# Mutating a minibinder against a helix-turn-helix transcriptional regulator

A methionine flanked in sequence by two phenylalanines marks the binding site on this target, a helix-turn-helix transcriptional regulator. Further methionines extend the nonpolar surface, and charged residues line its rim.

Target sequence: MSSEQSEKLKLIRESERLKTKELAELIGINYYTYHGYESGKSKMPMDAGMKLFKHPRFRKYRDWFMFDEIDPEAGQIAPALAHSGQNLTTSQHSGQKTG

Starting 88-residue minibinder: MREAKAIIREIARDLPEEEANEAYFAALIVFSADPLYDEADVRLAVRILLRVARRFERRHPAARRRVRRFERFVRRRFREYLRRAARQ

A model of the two together, with the target as the first chain:
């Protein structure tokens, strides 16, 4: 999977029911620049990533985006469609398998 | 690596939320060693990680050995980035 970051961005946006331009406007990034991140043409740099996860609508996806982990008690969740094509840590809350 | 993720979480827990988010994203960039990142962004991320790690060590001296291992890991990932970027 060469575009893992871009696919994760799309999942966050779709989970919030936003169009690409709307998300770009919400976080203060040029539309064509953000489109490049979501299409996989370029990696999201630190400045853009900070804008995304500073925003209260997207902050809740930070741990999932960065490490494929959730912590619902701390308000960290996965996007609504994250399970359709990828496994999270195989459990959403407490470990479902013995390790 | 799993230890590096554990340390960055401990460091982030000791930081205000905005700085914690910055440290997390810096870790994502550096740990990936992905040559698609601009070198300036990777260098900034390395500086951020080393700075927050040093601050953490000053506040938590018992973690010194773990912090040194983290710093070595960060530098190793940066060298790997440079090697991969040079192959493009």
């Amino acid at each position: 999977m060469s575009s893992e970051q871009s696919e994760k961005l799309k999942l966050i946006r779709e989970s919030e029911r936003l169009k690409t331009k709307e998300l770009a406007e919400l976080i203060g990034i040029n539309y064509y620049t953000y489109h490049g991140y979501e299409s996989g043409k370029s990696k999201m740099p630190m400045d853009a990533g900070m804008k995304l996860f500073k925003h209260p609508r997207f902050r809740k996806y930070r741990d999932w985006f960065m490490f494929d982990e959730i912590d619902p008690e701390a308000g960290q969740i996965a996007p609504a469609l994250a399970h359709s094509g990828q496994n999270l840590t195989t459990s959403q809350h407490s470990g479902q398998k013995t390790g | 690596m799993r230890e590096a993720k554990a340390i960055i979480r401990e460091i982030a827990r000791d930081l205000p939320e905005e700085e914690a988010n910055e440290a997390y994203f810096a870790a994502l960039i550096v740990f990936s060693a992905d040559p698609l990142y601009d070198e300036a962004d990777v260098r900034l991320a390395v500086r951020i990680l080393l700075r927050v790690a040093r601050r953490f060590e000053r506040r938590h001296p018992a973690a010194r050995r773990r912090v040194r291992r983290f710093e070595r890991f960060v530098r190793r990932r940066f060298r790997e980035y440079l090697r991969r970027a040079a192959r493009q």

Every structure and binding effect described here is predicted by computation, not measured. Each mutant is made from, and compared with, the incumbent, meaning the best design so far. Target residues are identified as such, and all others belong to the binder.

## Glu17 to Gln and Leu28 to Lys

With Glu17 to Gln and Leu28 to Lys, both in helix 2, the mutant scores below the starting design. Glu17 originally forms a salt bridge with target Arg59, and Leu28 rests on target Phe65 and Met66. The mutant cannot be placed reliably, perhaps because it removes a charge pair and brings a charge to a nonpolar patch.

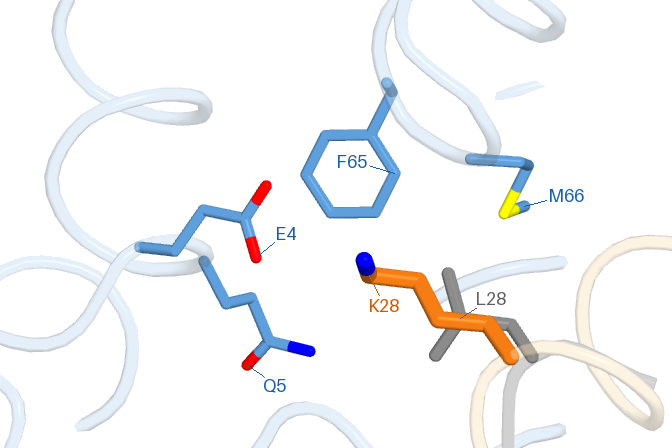
Leu28 to Lys beside target Gln5, Phe65 and Met66, with the old side chain gray, the new one orange and target residues blue. Each close-up shows one of several predicted models, with close polar atoms joined by dashes; some don't hold up in repeat predictions, and the text doesn't count them.

## Phe25 to Trp and Tyr37 to Glu

The predicted effect of Phe25 to Trp with Tyr37 to Glu is strongly negative. Phe25, in helix 2, sits among target Met44, Met46, Gly49, Phe53, Phe65 and Met66, while the loop residue Tyr37 hydrogen-bonds to target Gln5. No dependable complex emerges. Tryptophan may be too large for this pocket, though losing the tyrosine could also matter.

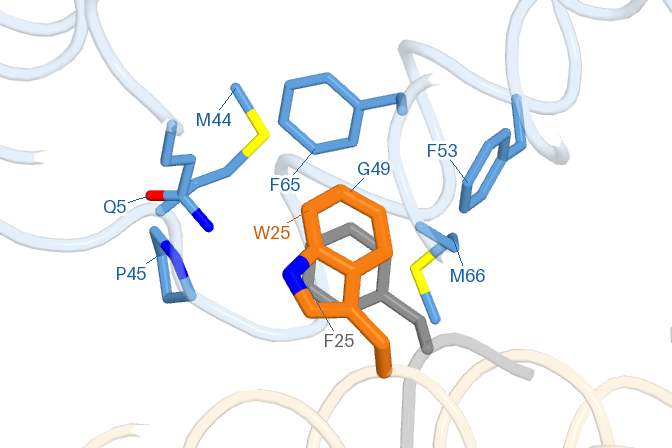
Phe25 to Trp among target Met44, Gly49, Phe53, Phe65 and Met66.

## Ala26 to Ile and Asp41 to Met

Predicted affinity falls sharply with Ala26 to Ile in helix 2 and Asp41 to Met in helix 3. The original residues only graze target Met46 and Pro45, respectively, and the mutant's placement is uncertain. These slight contacts do not explain so large a loss.

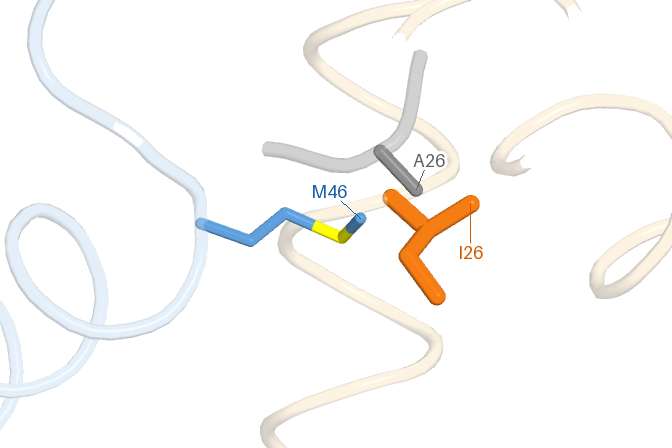
Ala26 to Ile next to target Met46.

## Phe25 to Asn and Ala45 to Trp

Combining Phe25 to Asn with Ala45 to Trp gives a mutant that scores far below the incumbent. A small polar amide replaces the ring in the hydrophobic pocket, and a bulky ring appears where helix 3 just brushes target Met46. Lost packing and crowding are both plausible, but there is no trustworthy structure to distinguish them.

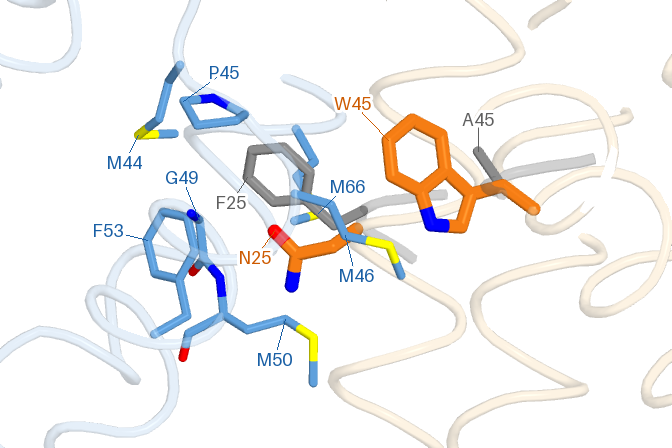
Phe25 to Asn and Ala45 to Trp with target Met44, Met46, Met50, Phe53 and Met66.

## Ile29 to Met and Asp34 to Leu

The modelled interface deteriorates with Ile29 to Met and Asp34 to Leu. In the incumbent, Ile29 of helix 2 lies against target Met46, and Asp34 in the loop pairs with target Lys43. The new binding mode is unresolved, but leucine cannot form that salt bridge, which may account for part of the loss.

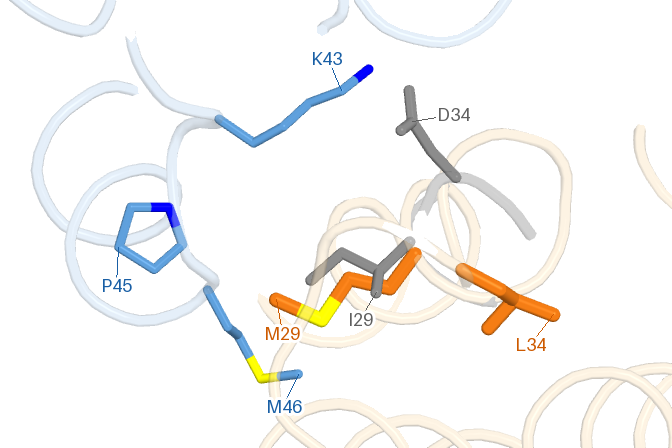
Ile29 to Met and Asp34 to Leu near target Lys43, Pro45 and Met46.

## Leu28 to Tyr

Predicted affinity rises sharply with Leu28 to Tyr alone, and this mutant becomes the incumbent. Tyrosine keeps the packing against target Phe65 and Met66 and adds a hydrogen bond to target Gln5, although Ile48 loses contact with target Met46. The position appears to straddle a chemical boundary, where a ring can cover the nonpolar patch while its hydroxyl reaches a polar neighbour.

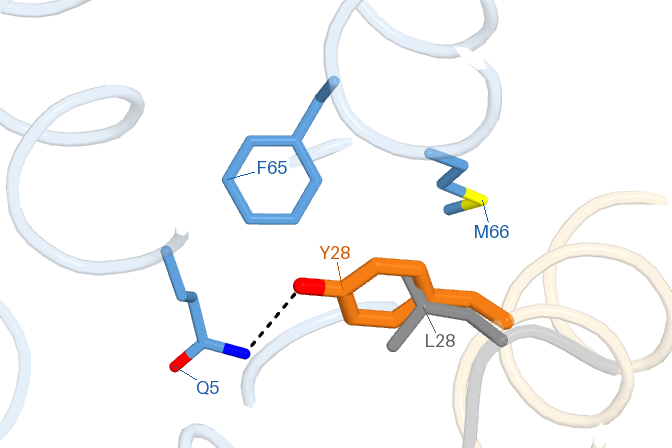
Leu28 to Tyr with target Gln5, Phe65 and Met66.

## Phe25 to Trp and Tyr28 to Leu

Phe25 to Trp with Tyr28 to Leu has a strongly negative predicted effect. The reversion removes the hydroxyl that reaches target Gln5, and the binder no longer finds a reliable orientation. Because this mutant differs from the starting design only by Trp25, it strengthens the suspicion that the pocket accommodates tryptophan poorly.

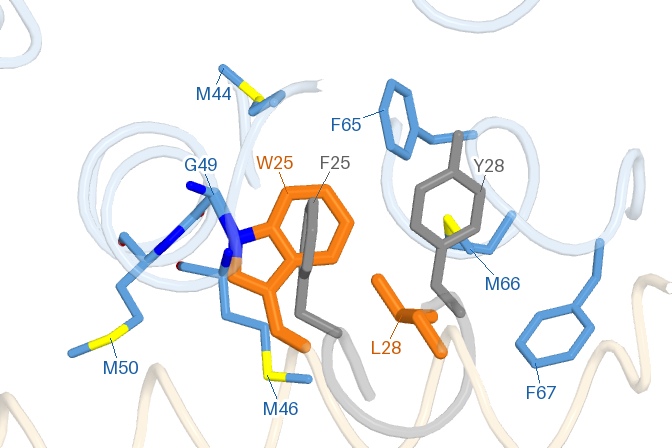
Phe25 to Trp and Tyr28 to Leu with target Met46, Gly49, Met50, Phe65 and Met66.

## Tyr24 to Met and Asp41 to Glu

With Tyr24 to Met and Asp41 to Glu, the modelled interface improves, and both mutations are carried forward. Met24, in helix 2, covers target Arg62, Met66 and Phe67 as tyrosine does. Glu41, one carbon longer than aspartate, now lies against target Pro45 and hydrogen-bonds to the backbone of target Met46. Elsewhere, Ile8 meets target Phe67, and Leu44 and Ile48 meet target Met46. Greater reach at 41 and flexibility at 24 could both help, but this mutant does not separate them.

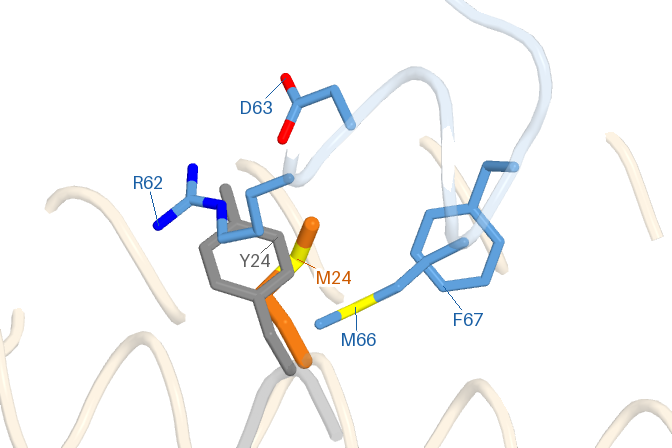
Tyr24 to Met among target Arg62, Asp63, Met66 and Phe67.

## Met24 to Ala and Tyr28 to Phe

The mutant carrying Met24 to Ala and Tyr28 to Phe scores below the incumbent. Alanine still touches target Met66 and Phe67 but no longer reaches target Arg62. Phenylalanine keeps the ring packing but cannot hydrogen-bond to target Gln5. Phe31 and Leu44 also lose contacts, while Arg9 gains packing on target Phe67 and Glu69. Either trimmed side chain could be responsible.

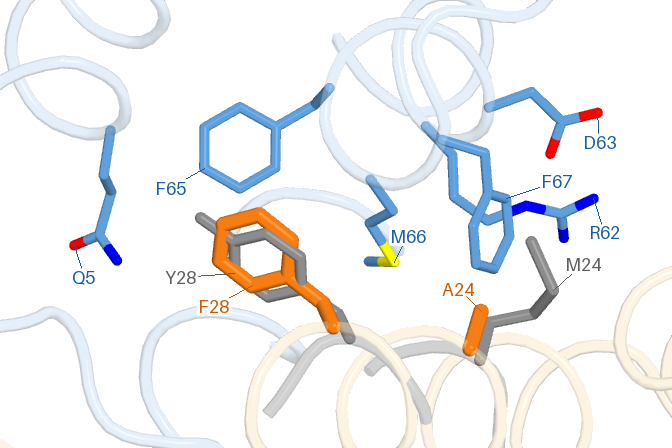
Tyr28 to Phe and Met24 to Ala with target Gln5, Arg62, Phe65, Met66 and Phe67.

## Tyr28 to Leu and Glu41 to Asp

On reverting Tyr28 to Leu and Glu41 to Asp, predicted affinity falls steeply. The replaced side chains supply hydrogen bonds to target Gln5 and the target Met46 backbone, and without them no credible complex forms in the model. Met24, the only remaining change from the start, seems unable to secure the interface alone.

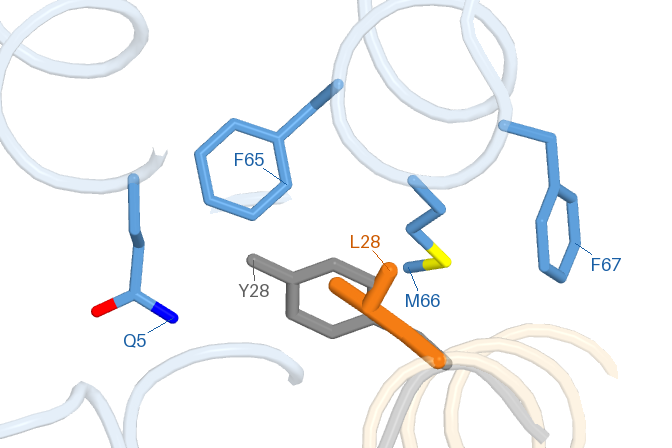
Tyr28 to Leu, overlaid on the incumbent's pose, with target Gln5, Phe65, Met66 and Phe67.

## Lys5 to Leu and Tyr37 to Glu

For Lys5 to Leu with Tyr37 to Glu, the predicted effect is negative. Leu5, in helix 1, stays against target Phe67, but Ile8 loses its contact there. Glu37 gains a salt bridge with target Lys43 and gives up tyrosine's hydrogen bonds to target Gln5 and the target Met44 backbone. The new charge pair apparently does not repay the combined losses.

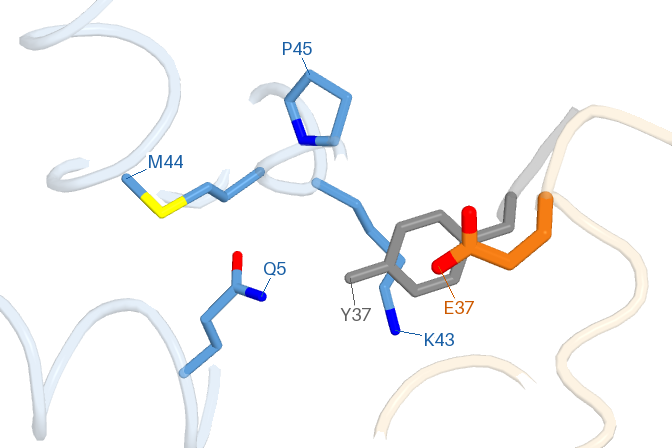
Tyr37 to Glu beside target Gln5, Lys43, Met44 and Pro45.

## Phe25 to Leu and Leu36 to Gln

The mutant with Phe25 to Leu and Leu36 to Gln scores above the incumbent and replaces it. Leu25 retains target Met46, Gly49, Met50 and Met66 while releasing target Met44, Pro45 and Phe53. In the loop, Gln36 leans on target Lys43 as leucine does. Arg9 and Glu17 gain packing on target Glu69 and Arg59, respectively, whereas Tyr37 loses its backbone hydrogen bond and Leu44 leaves target Met46. A smaller hydrophobe may let helix 2 settle differently, and glutamine may better suit a charged neighbour. Neither effect is isolated.

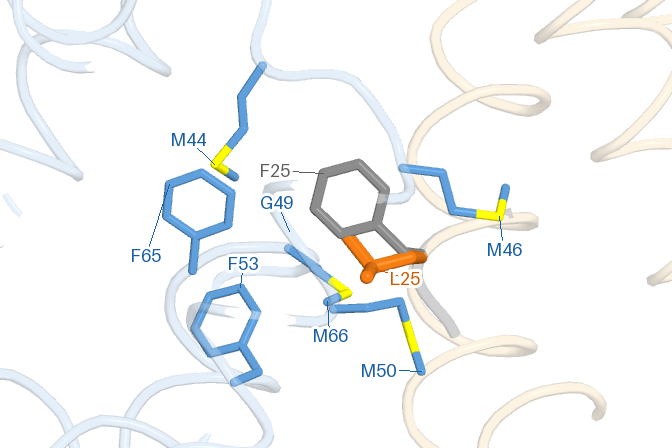
Phe25 to Leu among target Met44, Met46, Gly49, Met50, Phe53 and Met66.

## Phe31 to Leu and Gln36 to Gly

Predicted affinity is essentially unchanged by Phe31 to Leu with Gln36 to Gly, so the incumbent stays. Position 31 in helix 2 now only skims target Phe67, position 36 nearly lets go of target Lys43, and Glu17 loses its packing on target Arg59. These contacts seem to contribute little.

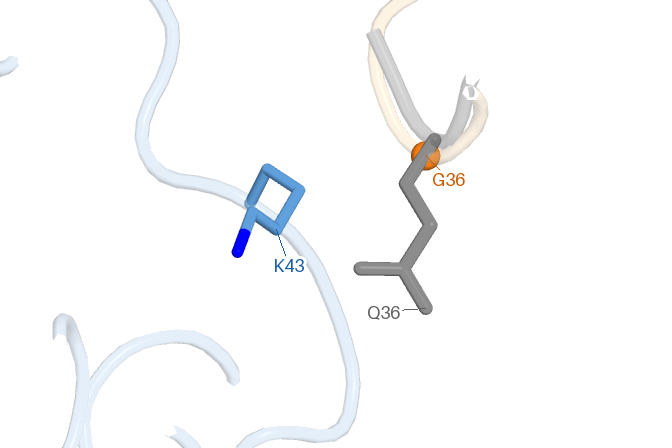
Gln36 to Gly next to target Lys43.

## Glu18 to Ile and Glu41 to Tyr

The modelled interface deteriorates severely with Glu18 to Ile and Glu41 to Tyr. Position 18, in helix 2, hardly reaches target Met50 with either side chain. Tyr41 still meets target Pro45 but lacks the hydrogen bond to the target Met46 backbone. That loss is the likelier cause, since a carboxylate is a good acceptor for an exposed backbone amide at the start of a helix.

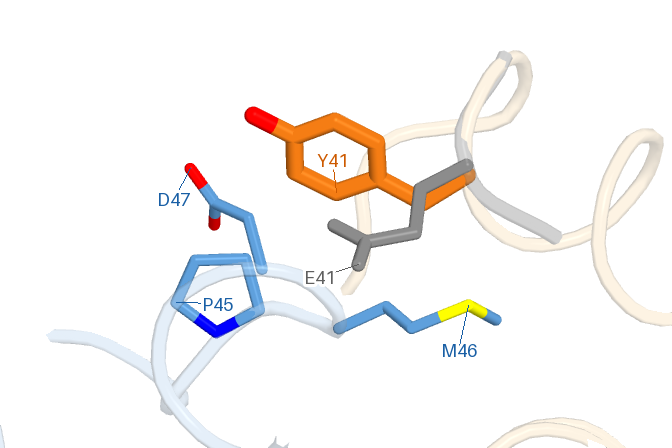
Glu41 to Tyr beside target Pro45, Met46 and Asp47.

## Lys5 to Leu and Ala45 to Lys

Lys5 to Leu together with Ala45 to Lys scores far below the incumbent. Leu5 remains on target Phe67, which gains Tyr28 as a neighbour but loses Ile8. Lys45 now presses on target Met46, while Glu41 and Ile48 lose their packing on target Pro45 and Met46, respectively. The long lysine may wedge helix 3 away, although Leu5 may share the cost.

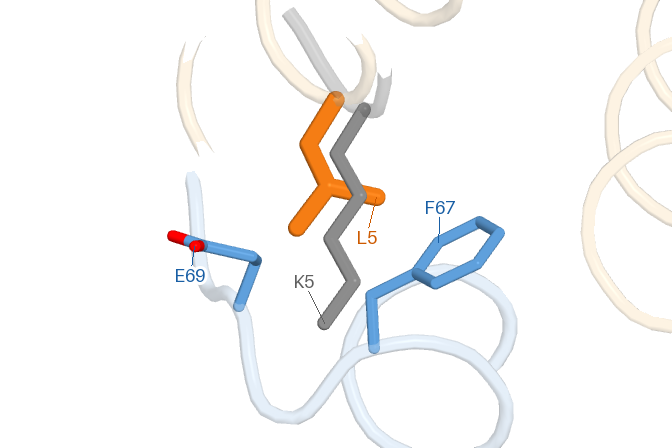
Lys5 to Leu near target Phe67 and Glu69.

## Glu18 to Lys and Leu25 to Gly

Predicted affinity falls with Glu18 to Lys and Leu25 to Gly. Position 18 stays at the fringe of target Met50, while Gly25 makes only glancing contact with target Met46 and Met66. Asn21 and Met24 also stop packing against target Met50 and Met66, respectively. Glycine probably leaves the pocket empty and may loosen helix 2.

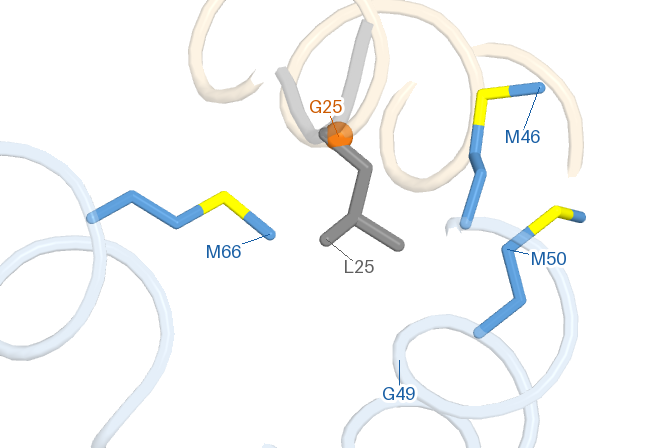
Leu25 to Gly among target Met46, Gly49, Met50 and Met66.

## Met24 to Tyr

The single reversion Met24 to Tyr has a negative predicted effect. Tyrosine keeps target Arg62, Met66 and Phe67 but loses target Asp63, and Arg9 loses both its salt bridge to that aspartate and its packing on target Glu69. This isolates a preference for methionine in the present background, possibly because a flexible chain leaves Arg9 room to reach the acidic rim.

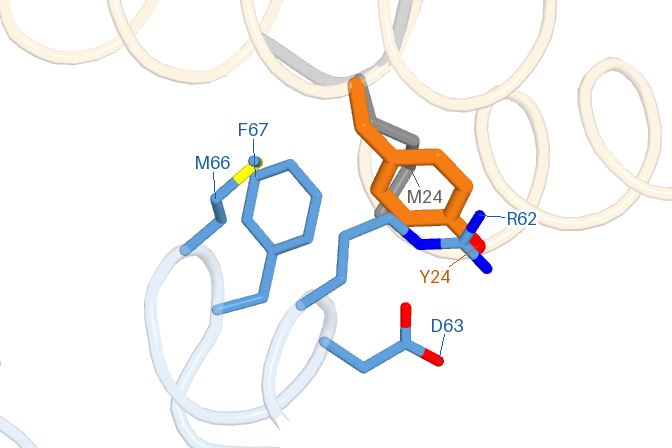
Met24 to Tyr with target Arg62, Asp63, Met66 and Phe67.

## Leu25 to Gly and Ile48 to Asn

With Leu25 to Gly and Ile48 to Asn, the modelled interface deteriorates greatly. Glycine again vacates the pocket, and Asn48 in helix 3 makes no lasting contact where isoleucine covers target Met46. Met24 leaves target Met66, and Asn21 loses its hydrogen bond to the target Phe53 backbone, though Arg9 gains a salt bridge with target Asp71. The loss exceeds that of the other Gly25 mutant, suggesting that nonpolar cover from position 48 matters too.

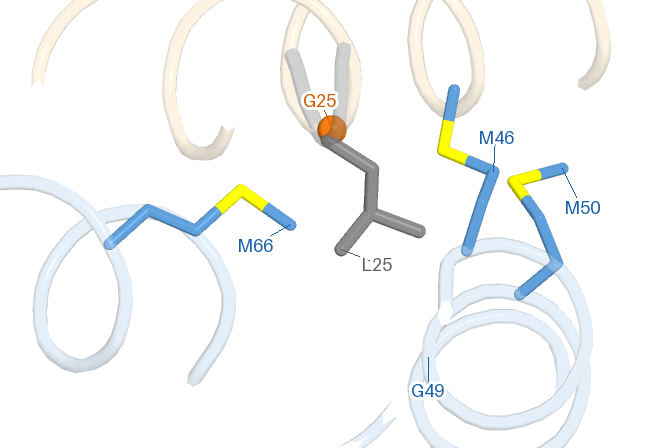
Leu25 to Gly with target Met46, Gly49, Met50 and Met66.

## The resulting design

The best design carries Tyr24 to Met, Phe25 to Leu, Leu28 to Tyr, Leu36 to Gln and Asp41 to Glu. It scores far above the starting design, and its interface is predicted with confidence.

Its sequence: MREAKAIIREIARDLPEEEANEAMLAAYIVFSADPQYDEAEVRLAVRILLRVARRFERRHPAARRRVRRFERFVRRRFREYLRRAARQ

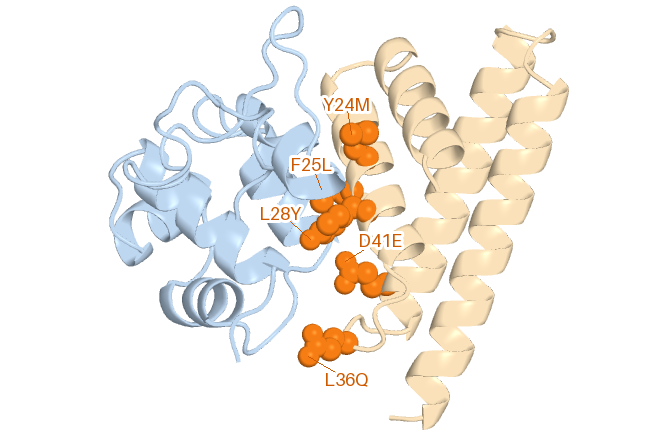
The whole final complex, with the target pale blue, the binder pale orange and side chains that differ from the start as orange spheres.

## What the target wants from a binder

The predictions favor a helix laid across target Met46, Met50, Phe65, Met66 and Phe67, with hydrogen bonds at the edges of that patch. Single mutations give the clearest support to tyrosine at binder position 28, which packs while reaching target Gln5, and to flexible methionine at 24. Paired mutations point to a medium-sized hydrophobe such as leucine at 25, glutamate at 41 to reach the target Met46 backbone, tyrosine at 37 and a nonpolar residue at 48. At the rim, Arg9, Glu17 and Asp34 complement the target's charges, while positions 31 and 36 appear tolerant.

The predictions disfavor tryptophan, asparagine or glycine at 25, side chains at 28 or 41 that give up those hydrogen bonds, and large residues in place of Ala45. Most of these warnings come from double mutants, so each individual penalty remains an inference.